Researcher: The target is a lipocalin-like domain-containing protein from Saccharophagus degradans, possibly just one domain of it. The binder is a nanobody, numbered sequentially along its chain.

Target sequence: MGCTQKVPTDSAALIGEWRLKAITYSDGEFRQMESGNRVEFTSTDIMESIKGYGKRRYSYSREDNVLVLTSGADKVVWSILSQQQDVLSVETPIGVYQLVKH

Starting nanobody: QVQLQESGGGLVQAGGSLRLSCAASGSTFSINAMGWYRQAPGKQRELVAHSGWFGGTYYADSVKGRFTISRDNAKNTVYLQMNSLKPEDTAVYYCNALVPIGGPFFEDYWGQGTQVTVSS

Predicted complex (target, then binder):
């Protein structure tokens, strides 16, 4: 009786600019972020803009709720923990990003 | 600040199994993610499996269904159970740990590597 259909979450649902609202770190620290902190998705790339730290660009691919980001030889895994129309929680190497669609 | 020690590599026939272990020591409170990479001679290092602190898990397509990553947080140890091994799995396997260092940046820590050789 369970759902067996895997509907791929279209990368179009991710496309756009997301405000980084908060980060939860692995030690339990929670930090609300000021305006100006953003994550932008295109069909092929992710751009992180963190105030005071500059911008970082990756190409990415998606498989289910996992994003594999590449920058040169480096690979980075982001895992989507929850995705709603305007709210996205993503585990990154830094912590859990809480993103709100701009 | 973080030291990683791999074990469990060796020579095994195709179809066999191995279990790799990687124990972390030092400032392990700061580790956000651990994973396994491999590098065969003349090839680029590739991500094999990844385990995030909050439960995110990734496997390369070439190993899905055959390899399983797991963690024992009490021992600060990550494992890679490798089943149904193929000659194409022959490589040096490296443990990796990711530590945030501020903003969008993190630092990678690596073990020394352990050789896995799969004979046909």
């Amino acid at each position: 009786m369970g759902c067996t259909q895997k509907v791929p979450t279209d990368s179009a649902a991710l496309i756009g600019e997301w405000r980084l609202k908060a980060i939860t770190y692995s030690d339990g620290e929670f930090r609300q972020m000021e305006s100006g902190n953003r994550v932008e998705f295109t069909s092929t790339d992710i751009m992180e803009s963190i105030k005071g730290y500059g911008k970082r660009r990756y190409s990415y691919s998606r498989e289910d709720n996992v994003l594999v980001l590449t920058s040169g030889a480096d690979k980075v895994v982001w895992s989507i923990l929850s995705q709603q129309q305007d709210v996205l929680s993503v585990e990154t190497p830094i912590g859990v990003y809480q993103l709100v669609k701009h | 600040q973080v030291q990683l020690q791999e074990s469990g590599g060796g020579l095994v026939q195709a179809g066999g199994s191995l279990r790799l272990s990687c124990a972390a020591s030092g400032s392990t409170f700061s580790i956000n993610a651990m994973g396994w990479y491999r590098q065969a001679p003349g090839k680029q290092r590739e991500l094999v499996a990844h385990s995030g602190w909050f439960g995110g898990t990734y496997y390369a397509d070439s190993v899905k269904g055959r390899f399983t990553i797991s963690r024992d947080n009490a021992k600060n140890t990550v494992y890679l159970q490798m089943n149904s091994l193929k000659p194409e799995d022959t490589a040096v396997y490296y443990c990796n740990a990711l530590v945030p260092i501020g903003g969008p940046f993190f630092e990678d820590y690596w073990g020394q590597g352990t050789q896995v050789t799969v004979s046909s």

What is the site like?

Modeller: It is mostly strand surface, including the target's Y53, V77 and E91, with loop residues S26, P93 and I94. All structures and outcomes here are computed, not measured. Each variant is compared with the parent sequence, the best so far, and replaces it only by doing better.

Researcher: How would you tag the W53F variant: better, worse or tie?

Modeller: Better, by prediction, so it becomes the parent sequence. In CDR2, phenylalanine keeps tryptophan's contact with the target's S26 and its backbone hydrogen bond to E91. The binder's I31 also gains a backbone hydrogen bond to S26. The smaller ring may let the neighbouring loops settle closer.

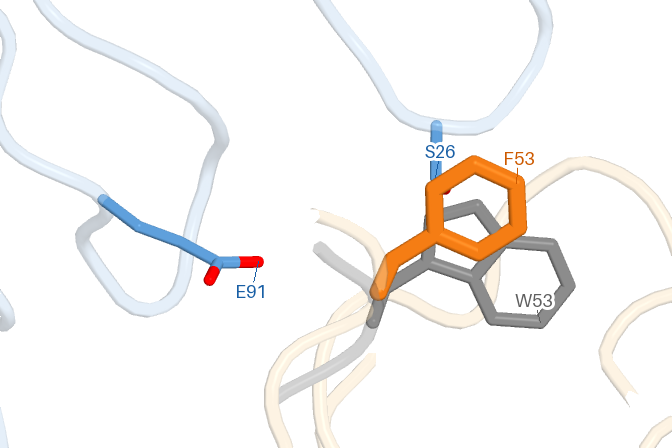
W53F by the target's S26 and E91, with the old side chain gray, the new one orange and target residues blue. Throughout, dashed lines are the polar contacts of just the one model drawn; the text goes by what most predictions agree on, which may be fewer bonds.

Researcher: Do N32T and F105L together damage binding?

Modeller: They don't; predicted binding improves, and both are carried forward. In CDR1, residue 32 still rests against the target's P93, while its hydrogen bond moves from the backbone of T92 to that of P93. In CDR3, leucine keeps phenylalanine's contact with the target's Y53 but gives up R56. Neither mutation can be credited separately.

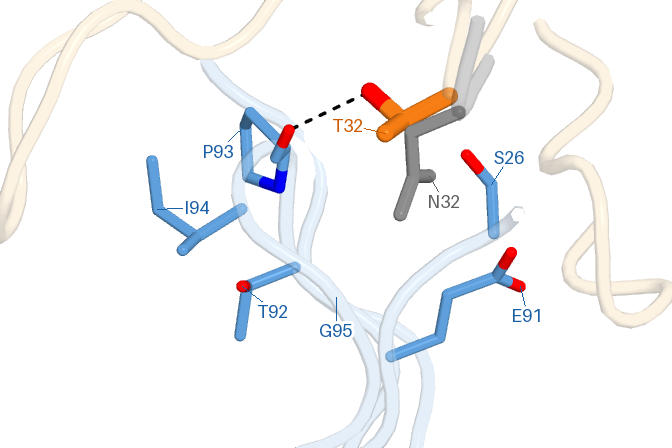
N32T near the target's S26, T92, P93 and I94.

Researcher: Does G103R improve binding, or is it a liability?

Modeller: It's a serious liability in the prediction. This CDR3 glycine only grazes the target's Y53 and I94, and with arginine the binder has no reliable placement. The loop may need glycine's flexibility or small size.

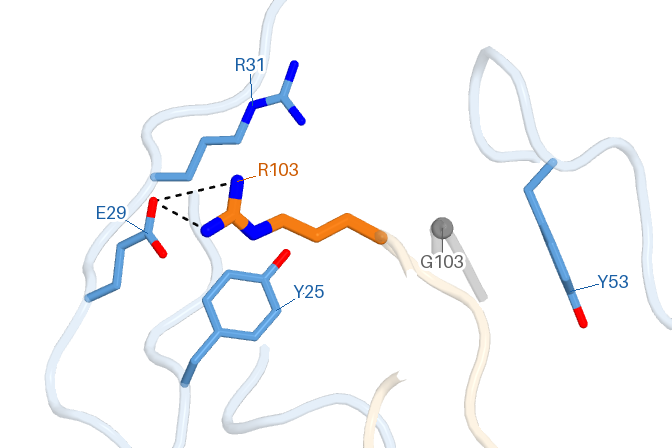
G103R with the target's Y25, E29, R31 and Y53.

Researcher: How does L105G stack up against the parent sequence?

Modeller: Far behind it in modelled binding. Leucine lies against the target's Y53, whereas glycine merely brushes I94. Since phenylalanine also reaches that tyrosine, the position probably needs a sizeable hydrophobic side chain.

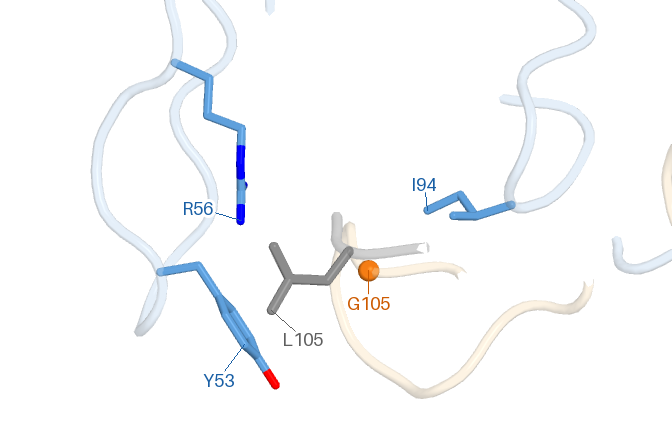
L105G with the target's Y53, R56 and I94.

Researcher: How does binding shift, if at all, with G56N?

Modeller: It is predicted to shift sharply downward. The CDR2 glycine makes a backbone hydrogen bond to the target's E91. Asparagine also bonds to E91 and adds contact with S79, but the binder's F54 loses T24 and Y25, and its Y58 loses V77. Fitting a side chain here seems to displace the neighbouring aromatics.

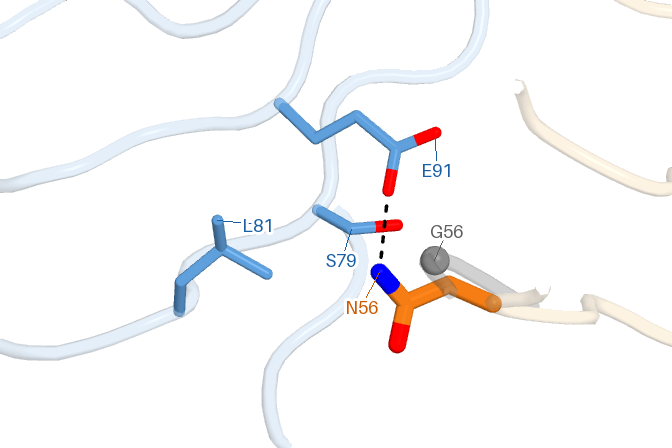
G56N with the target's S79, L81 and E91.

Researcher: Is I31Y better, worse or a tie?

Modeller: Much worse, as computed. The CDR1 isoleucine now only skims the target's S26, while tyrosine contacts S26 and D27 and makes a backbone hydrogen bond to S26. The binder's A33 also gains P93, and its Y37 gains K75. But its T32 loses both contact and hydrogen bond with P93, and F54 loses T24, which may outweigh those gains.

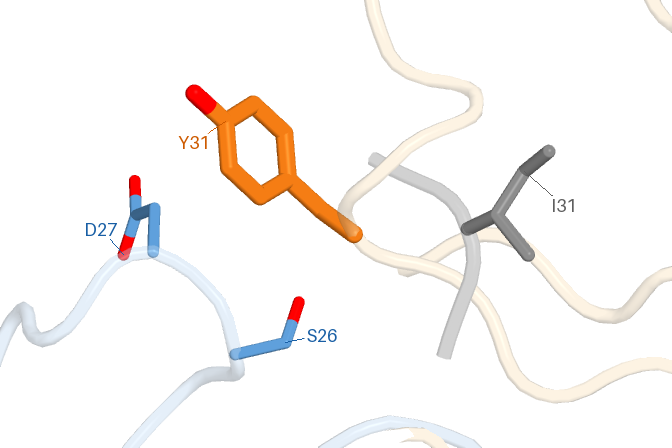
I31Y with the target's S26 and D27.

Researcher: Does combining F54T with G103R damage binding?

Modeller: It does; predicted binding suffers badly. The binder's F54 spreads across the target's T24, Y25, S26, E91 and V96, whereas threonine holds only E91, with an added hydrogen bond. R103 hardly reaches the target's Y53. The binder's F53 picks up E91, G95 and V96, but G56 loses its bond to E91 and P104 loses the target's R56. G103R is damaging alone, so F54T's share is unclear.

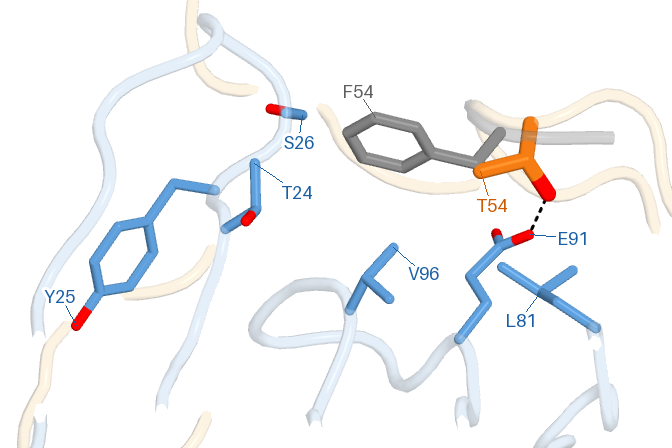
F54T with the target's T24, Y25, S26, E91 and V96.

Researcher: Is Y58V an improvement or a liability?

Modeller: A major predicted liability. This CDR2 tyrosine covers the target's V66, V68 and V77, and the valine variant yields no trustworthy complex. Valine is hydrophobic too, but probably too short to span that patch.

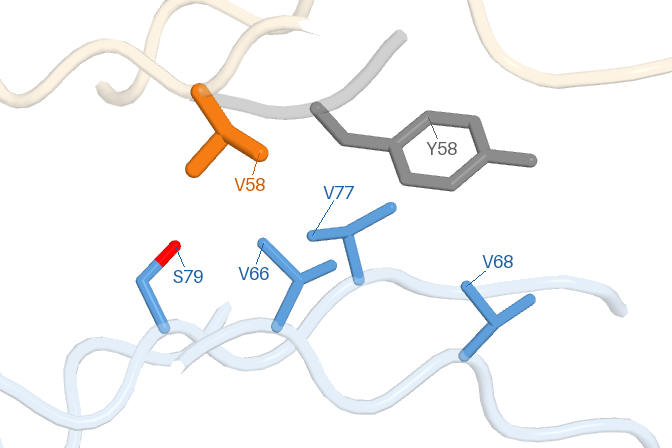
Y58V with the target's V66, V68, V77 and S79.

Researcher: Where does F29H stand against the parent sequence?

Modeller: Far behind on predicted binding. Either residue at this CDR1 position makes only glancing contact with the target's S26, so the contacts don't explain it. Phenylalanine may support the loop from within.

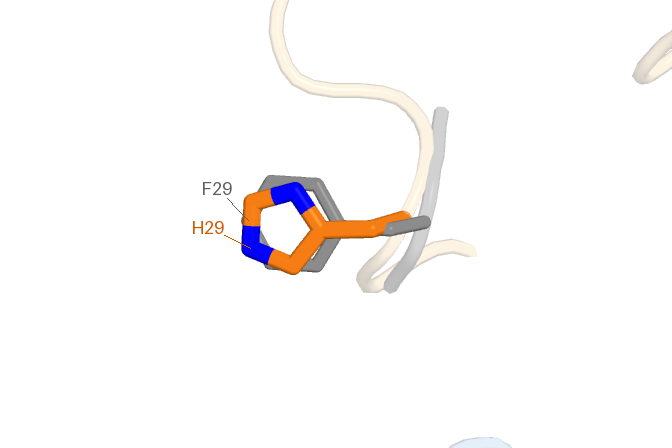
F29H, with no target residue close enough to be drawn.

Researcher: Can you tell me how binding shifts with P104I?

Modeller: Steeply downward, in the prediction. Like the CDR3 proline, isoleucine sits against the target's I50, Y53 and R56, and it adds a backbone hydrogen bond to R56. The only contact lost is the binder's F54 with T24, which hardly explains so large a drop. Proline's rigidity may be what shapes the loop.

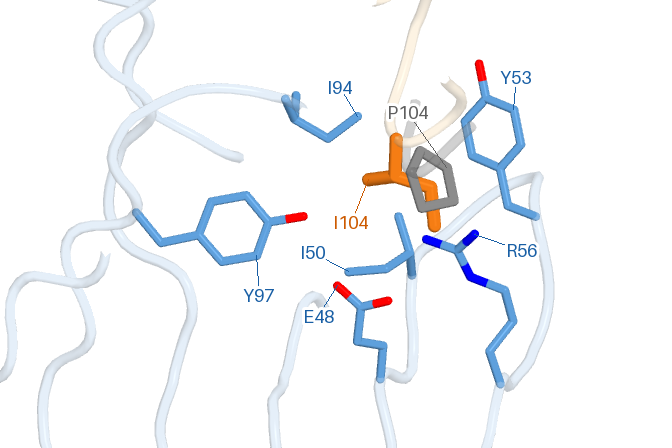
P104I with the target's I50, Y53 and R56.

Researcher: Which tag fits F54N with P104G: better, worse or tie?

Modeller: Worse by a wide predicted margin, with no dependable pose. The pair removes both the ring lying across the target's T24 to S26 and the proline against its I50, Y53 and R56. Either loss could be responsible.

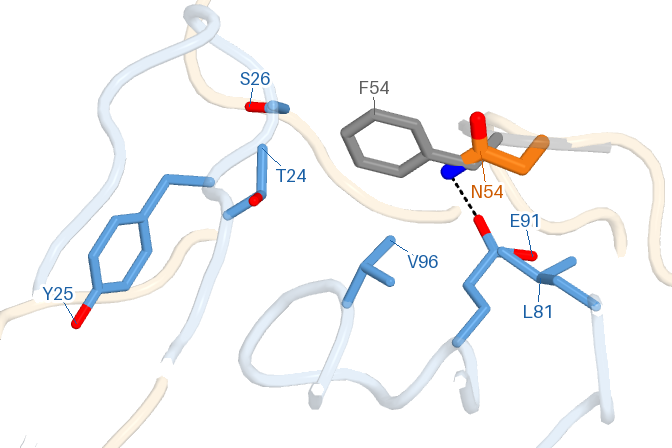
F54N with the target's T24, Y25, S26, E91 and V96.

Researcher: Do G56N and G103R together harm binding?

Modeller: They do; modelled binding suffers heavily, and the binder's position is uncertain. One glycine bonds to the target's E91 and the other sits lightly by Y53 and I94. Each mutation is damaging alone, and pairing them rescues neither.

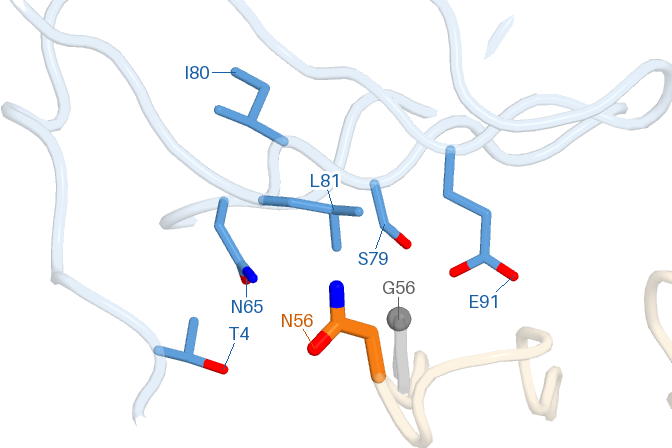
G56N with the target's S79, L81 and E91.

Researcher: Does P104R help binding, or is it a liability?

Modeller: It's a large predicted liability, leaving no credible docked arrangement. A flexible, positive side chain replaces the proline beside the target's hydrophobic I50 and positive R56. Charge may hurt, but isoleucine also does badly, so losing proline may be enough.

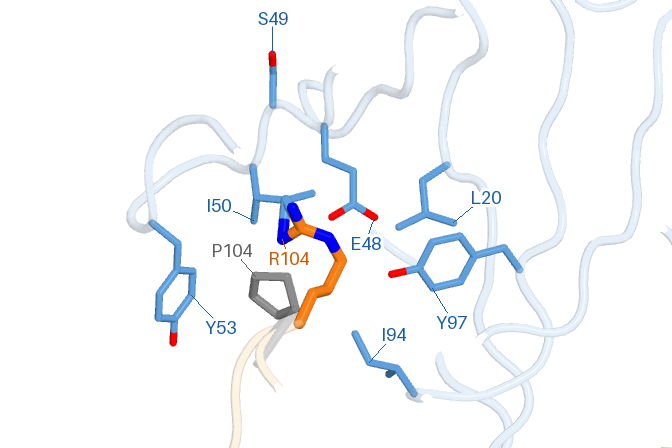
P104R with the target's E48, I50 and Y53.

Researcher: How does T32I compare with the parent sequence?

Modeller: It falls far behind in the prediction. Isoleucine keeps contact with the target's P93 and adds I94, but lacks the hydroxyl for threonine's hydrogen bond to the P93 backbone. Asparagine also bonds to this loop, suggesting that a polar group matters more than extra hydrophobic contact.

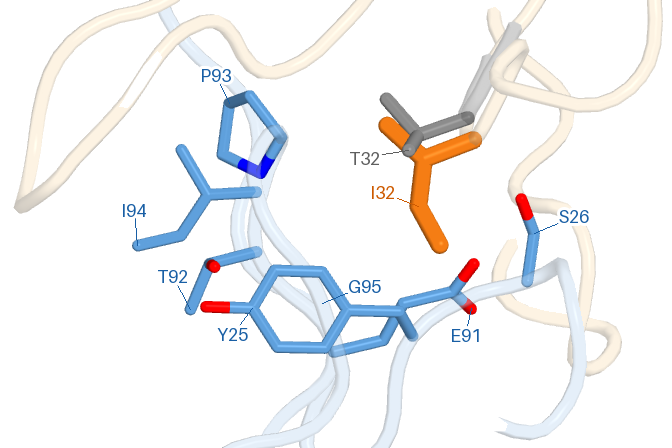
T32I with the target's T92, P93 and I94.

Researcher: Which way does binding move, if at all, with T32N and G56N?

Modeller: Strongly downward, as modelled. Where threonine bonds only to the target's P93, N32 bonds to S26 and the backbone of P93 and I94. N56 trades glycine's bond to E91 for one to S79. The binder's F54 loses T24 and Y25, as with G56N alone, and P104 loses the target's R56. G56N is therefore the likelier cause.

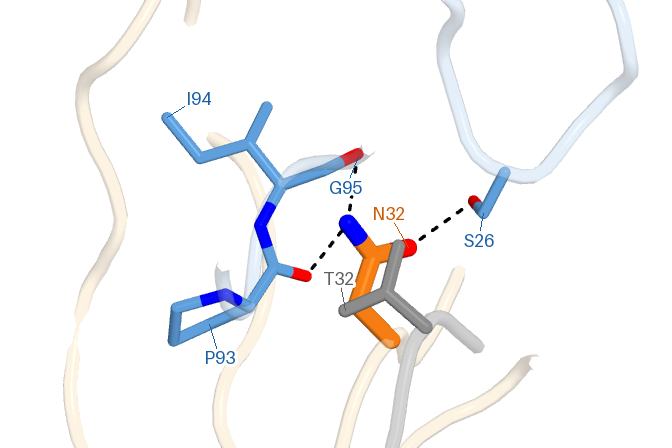
T32N with the target's S26, P93 and I94.

Researcher: Would you tag G55E better, worse or tie?

Modeller: Far worse, by prediction, and no convincing pose emerges. This CDR2 glycine is just within reach of the target's E91. Glutamate could repel that residue, or strain a turn that suits glycine.

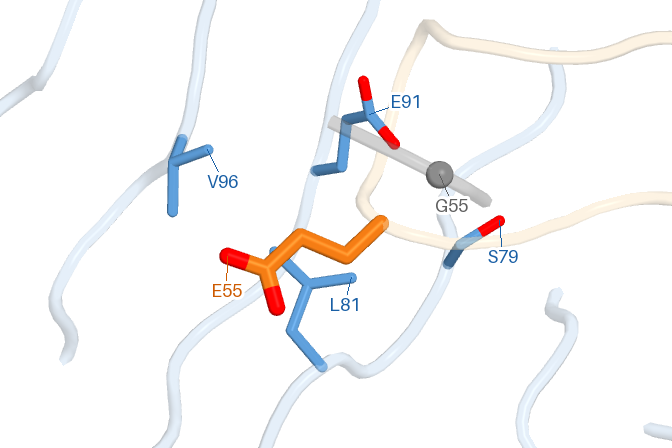
G55E laid onto the earlier design's pose, with the target's S79, L81, E91 and V96.

Researcher: Does G103R with P104F damage binding?

Modeller: It does; predicted binding suffers greatly. F104 keeps proline's contacts with the target's I50 and Y53, reaches L20, I23 and M33, and meets R56 through a backbone hydrogen bond. But R103, replacing a lightly touching glycine, presses against the target's R31, putting like charges together. The broader contact doesn't rescue G103R, and P104F's own effect is unknown.

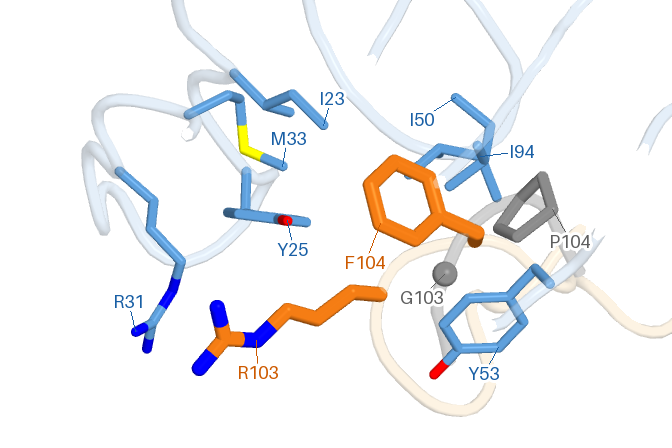
P104F and G103R with the target's I23, R31, M33, I50 and Y53.

Researcher: Is F106S a gain or a liability?

Modeller: A severe liability, as computed. The CDR3 phenylalanine nestles against the target's V76, P93 and I94, and with serine the binder cannot be placed with confidence. A small polar side chain probably leaves that hydrophobic patch uncovered.

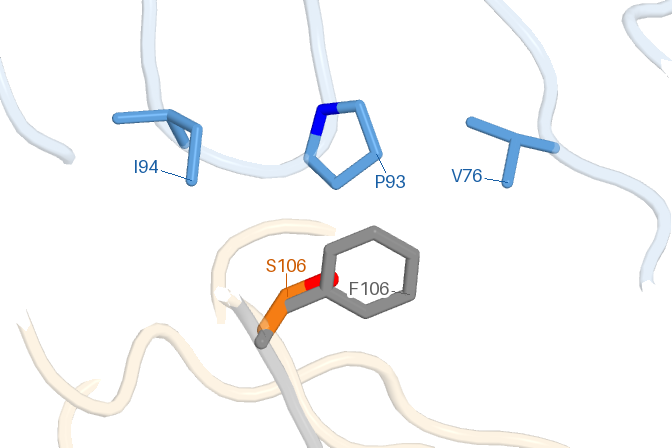
F106S with the target's V76, P93 and I94.

Researcher: Which design is best overall?

Modeller: The one carrying W53F, N32T and F105L. It is predicted to bind far better than the start, though confidence in its interface is only moderate.

Final sequence: QVQLQESGGGLVQAGGSLRLSCAASGSTFSITAMGWYRQAPGKQRELVAHSGFFGGTYYADSVKGRFTISRDNAKNTVYLQMNSLKPEDTAVYYCNALVPIGGPLFEDYWGQGTQVTVSS

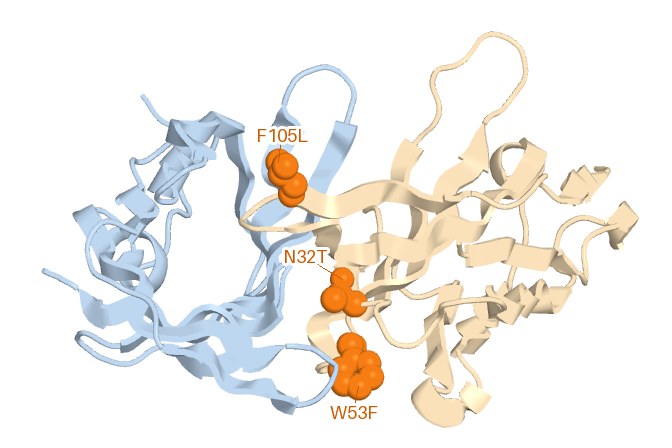
The whole final complex, with the target pale blue, the binder pale orange and side chains that differ from the start as orange spheres.

Researcher: What does this target want from a binder?

Modeller: The predictions favor hydrophobic coverage secured by a few hydrogen bonds. On the binder, that means aromatics at 58 for the target's V66, V68 and V77, and at 106 for V76, P93 and I94. F54 covers the target's T24 to S26 and V96, though it is never changed alone. Phenylalanine beats tryptophan at binder position 53, and CDR2's backbone bonds to the target's E91. Position 32 suits a small hydrogen-bonding residue for the P93 loop, while proline at 104 and a hydrophobic side chain such as leucine at 105 meet the target's Y53.

The predictions also favor keeping the binder's F29, I31 and glycines 55, 56 and 103. They argue against shrinking the hydrophobic anchors, adding charge at 55, 103 or 104, and gaining new contacts at the expense of established ones.